Side-chain edits to a nanobody against a DUF2267 domain

The site on this DUF2267 domain-containing protein from Archangiaceae posed a mixed chemical problem. Its helices placed nonpolar side chains among glutamates and arginines, so a binder had to cover hydrophobic surface while accommodating charges of both signs. All structures and outcomes below were computed, and however reasonable they seem, none was measured.

Target sequence: MSLKISREQMQAMVQNSEAMFLTALERLVRSEHAAVVADLPAELLQEMLRQACAAAKRYGMADPPDIAGFVMLMFEFGPQFHEHPAIHAVLTETSLPAHQRLQAVARNTAEPVWRAVEATLHKQRWFEGD

Starting nanobody, the first lead: DVQLVESGGGVVQPGGSLRLSCVASGYLRLFHQLGWYRQAPGKEREKVAHINKSGTASYADSAKGRFTISRDESKNTVYLQMNSLRPEDTAAYYCRARMFFFLDDYWGQGTLVTVSS

Residues are numbered sequentially along each chain, without an antibody numbering scheme. Each variant was made from the current lead and compared with it. Residues belong to the binder unless marked as the target's.

Variant 1. R29Q in CDR1 with L103Y in CDR3 was predicted to be deleterious. R29 had formed a salt bridge with target E118 and lain against target E76, while L103 had only grazed target H99 and Q103. The variant could not be placed reliably. Losing a positive charge beside two glutamates was a plausible cause, although the tyrosine may have contributed.

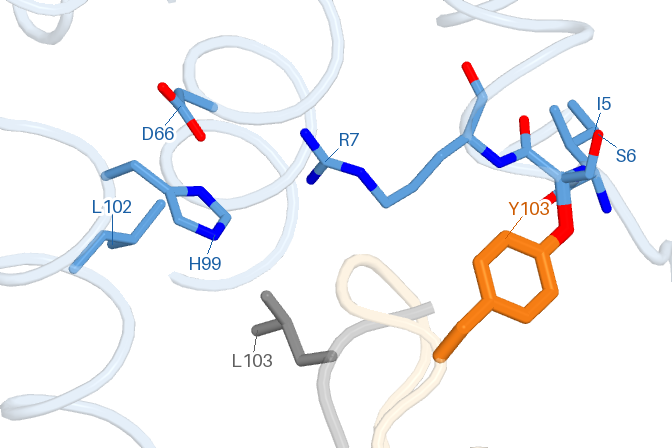
L103Y near target R7, H99 and L102, with the old side chain gray, the new one orange and target residues blue. In every panel, a dashed line is a polar contact in that particular model; the text follows the consensus of the predictions, so the two can differ.

Variant 2. R29K and H32S, both in CDR1, were predicted to be beneficial and were carried forward. Lysine kept the salt bridge to target E118. H32 had made only marginal contact with target E32, and serine made no persistent contact. Lysine evidently could serve at position 29, but the contacts did not explain the gain.

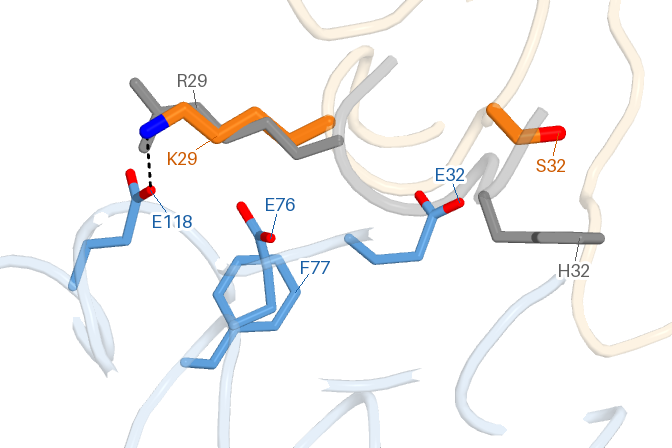
R29K and H32S with target E32, E76, F77 and E118.

Variant 3. With Y27L in CDR1 and D104T in CDR3, the nanobody was predicted to bind worse. Y27 had spanned target F77, E111, W114, R115 and E118, hydrogen bonding to the last. The smaller leucine reached neither target R115 nor E118, and threonine gave up the salt bridge from D104 to target R107. Either loss may have outweighed the gains elsewhere, which included a salt bridge from K29 to target E76.

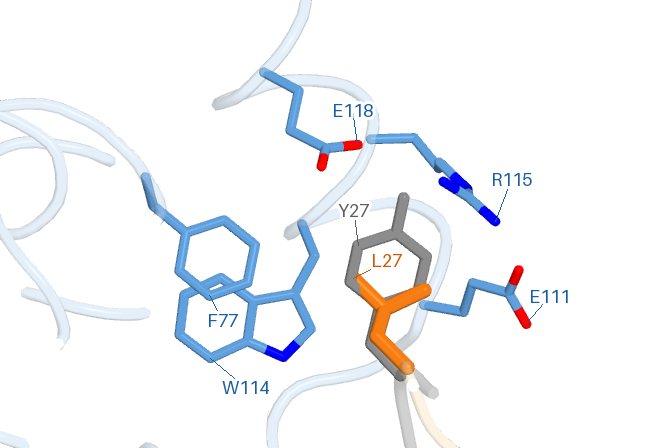
Y27L beside target F77, E111, W114, R115 and E118.

Variant 4. The single edit K29L in CDR1 was predicted to be strongly deleterious. Leucine could not replace the salt bridge to target E118, and no dependable binding mode emerged. Together with the glutamine and lysine variants, this suggested that the acidic patch called for a positive charge at position 29.

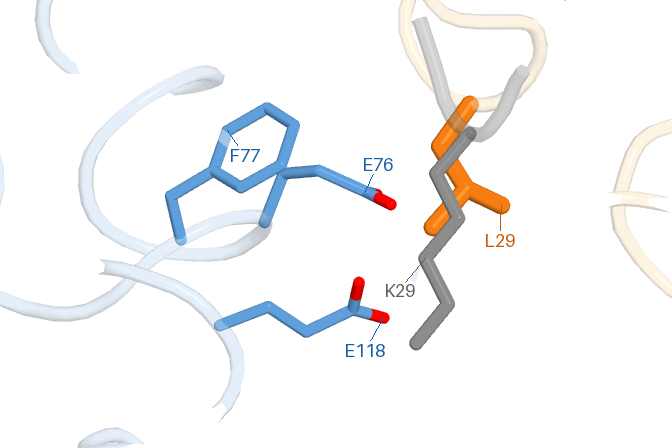
K29L near target E76, F77 and E118.

Variant 5. The CDR3 edits F101L and D104L were predicted to improve binding, and this variant became the current lead. F101 had rested on target M72, whereas L101 settled against target A68 and G69 and made a backbone hydrogen bond to target R7. These small helix residues may have left room for a close fit. L104 exchanged the salt bridge with target R107 for packing along target Q103 and R107, and K29 gained a salt bridge to target E76. Neither edit could be credited separately.

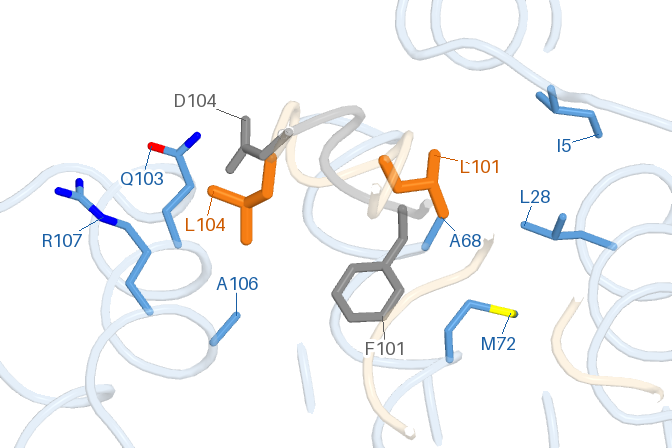
F101L and D104L with target A68, M72, Q103 and R107.

Variant 6. Combining L30Y in CDR1 with Q33D was predicted to make binding much worse. L30 had occupied a nonpolar patch formed by target F77, A106 and W114. Of these, tyrosine retained only target F77, while adding a hydrogen bond to target E118. D33 formed a salt bridge with target K4, which Q33 had merely brushed. The binder shifted and Y27 lost target F77 and W114, suggesting that the new polar contacts did not repay the disturbed packing.

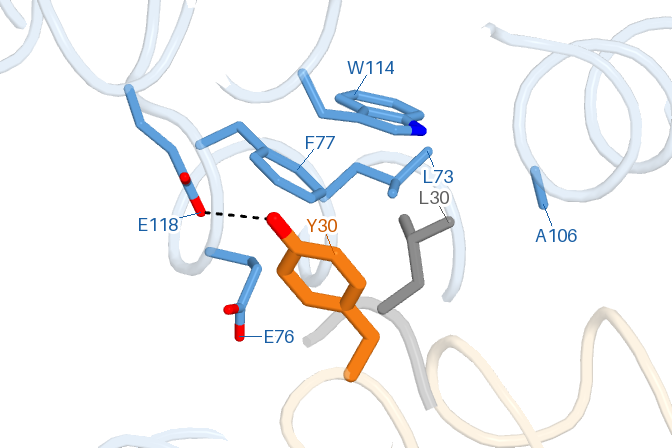
L30Y among target F77, A106, W114 and E118.

Variant 7. L101N and L104T in CDR3 were predicted to be markedly deleterious. Asparagine stayed against target G69 but lost target A68 and the backbone hydrogen bond to target R7. Threonine hydrogen bonded to target Q103 in place of leucine's packing on target Q103 and R107, and the binder moved. The smaller polar side chains apparently covered these surfaces less well than the leucines.

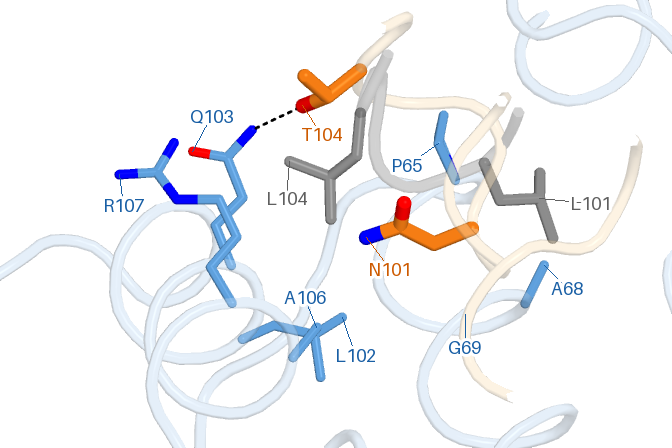
L101N and L104T near target A68, G69, Q103 and R107.

Variant 8. F102Y, alone in CDR3, was predicted to bind far worse. F102 had nestled among target G69, L73, L102, Q103 and A106, with a backbone hydrogen bond to target Q103. Tyrosine held no lasting contact with the target. Since only a hydroxyl had been added, this largely nonpolar pocket probably lacked the room or the hydrogen-bonding partner to accept it.

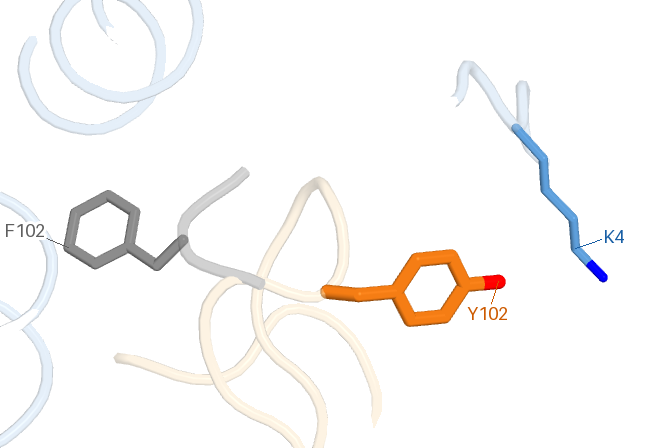
F102Y with target K4, the old binder superimposed on the new pose.

Variant 9. A large deleterious effect was predicted for G26M with Y27M in CDR1. M26 reached target R107, where glycine had only skimmed target E111. M27 kept target E111, W114 and R115 but lost target F77 and the hydrogen bond to target E118, and the binder changed position. Methionine seemed a poor substitute for the broad ring, though replacing glycine could also have strained the loop.

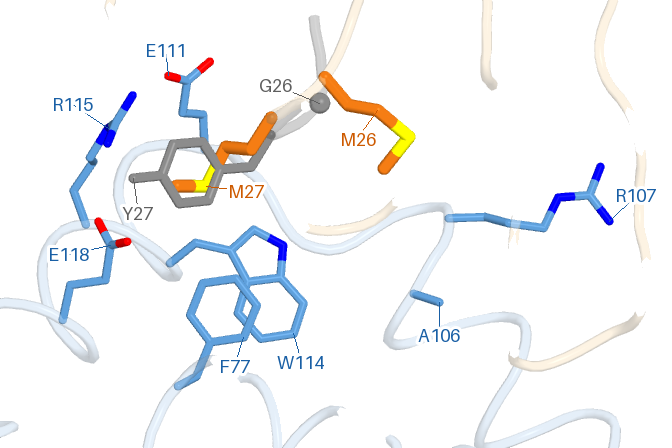
G26M and Y27M beside target F77, R107, E111, W114 and E118.

Variant 10. The CDR3 pair L101G and L103E was predicted to bind much worse. L101 had engaged target R7, A68 and G69, and L103 had leaned on target R7. Neither replacement maintained a contact. Glycine removed a packing side chain and may have loosened the loop, so the effect of glutamate itself remained uncertain.

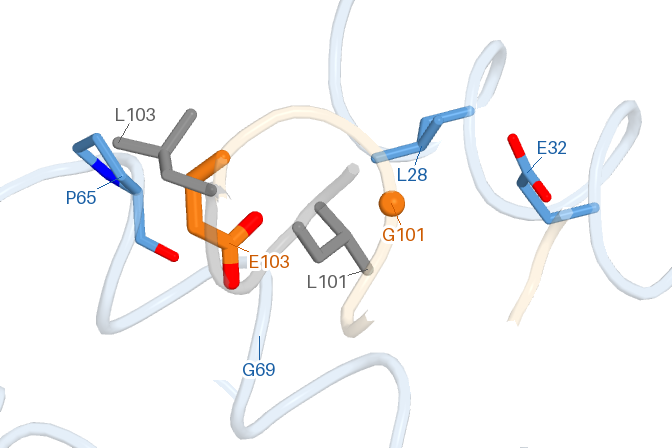
L101G and L103E with target L28, E32, P65 and G69, the old binder superimposed on the new pose.

Variant 11. L30W in CDR1, S54D in CDR2 and L101P in CDR3 were together predicted to be strongly deleterious. No reliable complex was obtained, leaving the cause open. Tryptophan may have overfilled the patch at target F77, A106 and W114. Aspartate brought a negative charge to where serine had lightly met target S31 and E32, and proline restricted a backbone that had hydrogen bonded to target R7.

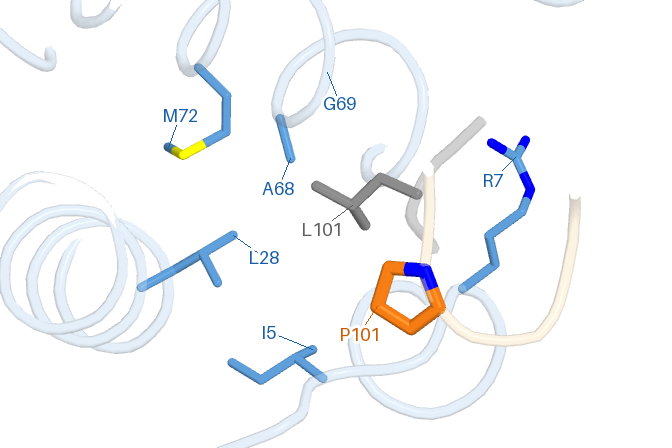
L101P near target R7, A68 and G69, the variant superimposed on the earlier design's pose.

Variant 12. With L101R and Y106F in CDR3, predicted binding was far worse. Arginine left target A68 and G69 for target L28 and a salt bridge with target E32. F106 lay against target A106 and R107, where tyrosine had made little contact. The binder shifted, and framework residue D1 lost its bonds to target R107 and N108. The new salt bridge apparently did not compensate for the rearrangement.

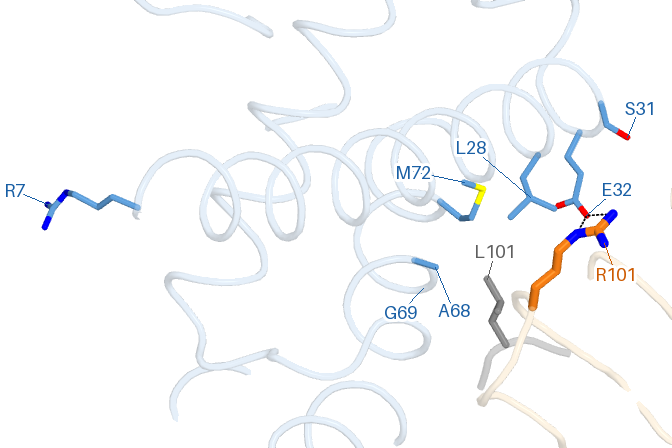
L101R with target L28, E32, A68 and G69.

Variant 13. L103D in CDR3 was predicted to be beneficial and was adopted in the current lead. Aspartate preserved leucine's contact with target R7 and added a salt bridge to it, while N52 gained a hydrogen bond to target S2. Charge pairing was the likely advantage. Glutamate had not formed this bridge in variant 10, but it was longer and had been accompanied by L101G.

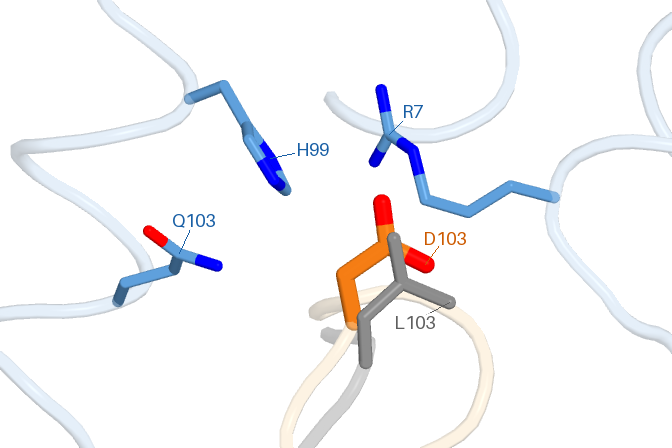
L103D beside target R7, H99 and Q103.

Variant 14. L101I and L104R in CDR3 were predicted to weaken binding greatly. Arginine put a positive charge close to target R107, against which leucine had packed. The binder shifted, and isoleucine exchanged target R7, P65 and A68 for target L73 and A106 while retaining target G69. Charge repulsion was a plausible cause, as was isoleucine's branching next to the backbone.

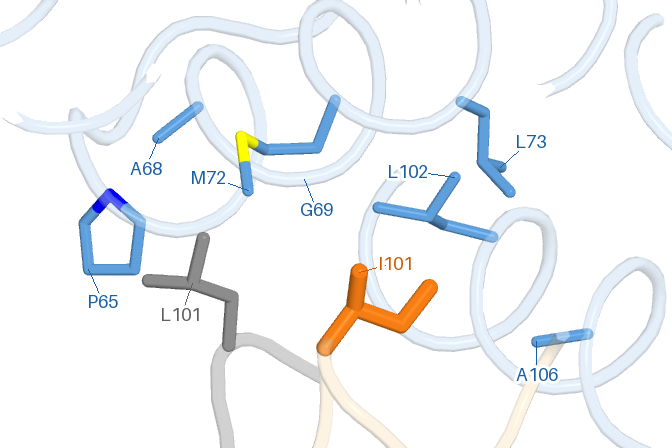
L101I among target P65, A68, G69, L73 and A106.

Variant 15. Y27F in CDR1 with F100W in CDR3 was predicted to be deleterious. Phenylalanine preserved tyrosine's packing but could not hydrogen bond to target E118. At position 100, contact moved from target K4 to target L28, and L101 lost its backbone hydrogen bond to target R7. The missing hydroxyl, a disturbed CDR3 or both could have been responsible.

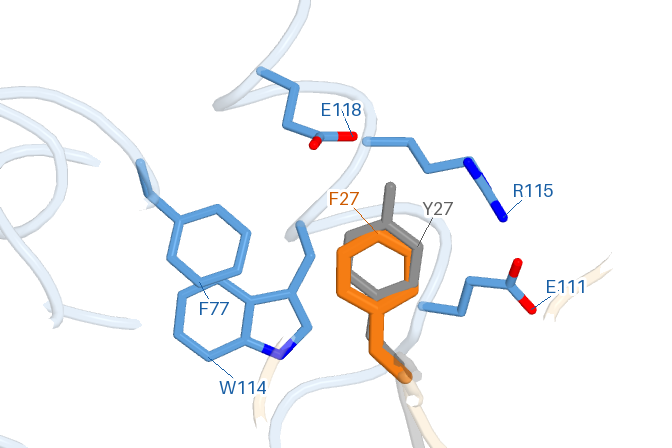
Y27F against target F77, E111, W114, R115 and E118.

Variant 16. The combination of L30V in CDR1, K53R in CDR2 and F102L in CDR3 was predicted to bind better and was retained. Valine kept target F77 and W114 and regained target A106, which L30 had lost in variant 13. R53 formed a salt bridge with target E32, whereas lysine had paired with target E76, and neighboring S54 gained hydrogen bonds to the backbone of target S31 and E32. Leucine at 102 covered less of the pocket than phenylalanine but kept target L102 and the backbone hydrogen bond to target Q103. The individual contributions were not resolved.

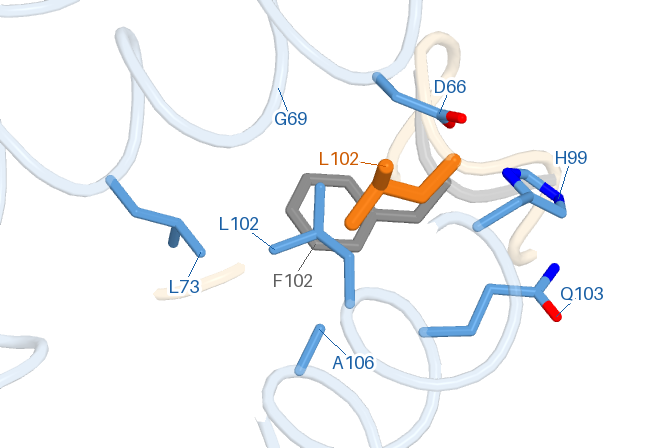
F102L near target G69, L73, L102, Q103 and A106.

Variant 16 was the best design overall. It carried R29K, L30V, H32S, K53R, F101L, F102L, L103D and D104L, had a confidently modelled interface, and was predicted to bind far better than the starting nanobody.

Final sequence: DVQLVESGGGVVQPGGSLRLSCVASGYLKVFSQLGWYRQAPGKEREKVAHINRSGTASYADSAKGRFTISRDESKNTVYLQMNSLRPEDTAAYYCRARMFLLDLDYWGQGTLVTVSS

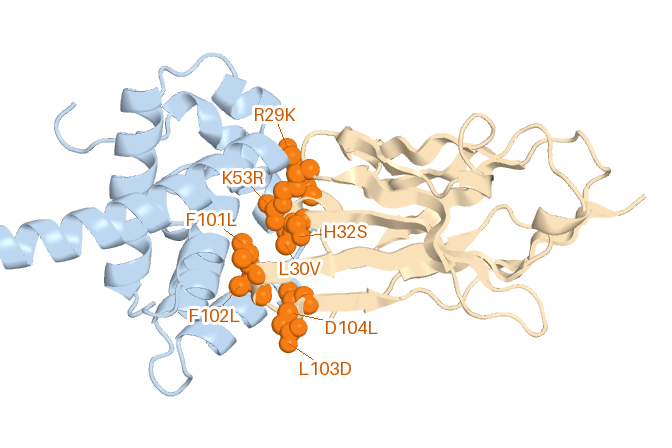
The final complex, with the target pale blue, the binder pale orange and side chains that differ from the start as orange spheres.

In CDR1, the predictions favored tyrosine at 27, with its ring across target F77 and W114 and its hydroxyl available to target E118. They also favored a positive charge at 29, paired with target E76 and E118, and a compact aliphatic side chain at 30, against target F77, A106 and W114. In CDR2, arginine at 53 and serine at 54 suited the region around target E32.

In CDR3, the favored pattern was leucine at 101 over target P65, A68 and G69, leucine or phenylalanine at 102 beside target L102, and leucine at 104 along target Q103. Aspartate was favored at 103, although its salt bridge to target R7 was not among the final design's main contacts. The framework also contributed, notably through D1 at target R107 and N108.

The clearest features to avoid, each supported by a single edit, were an uncharged leucine at 29 and a tyrosine hydroxyl at 102. Combined edits also argued, less directly, against replacing Y27 or L101, placing large aromatics at 30, or bringing a positive charge to 104 beside target R107. Overall, the predictions favored well-fitted nonpolar side chains bordered by complementary charges, and new polar contacts did not make up for displaced packing.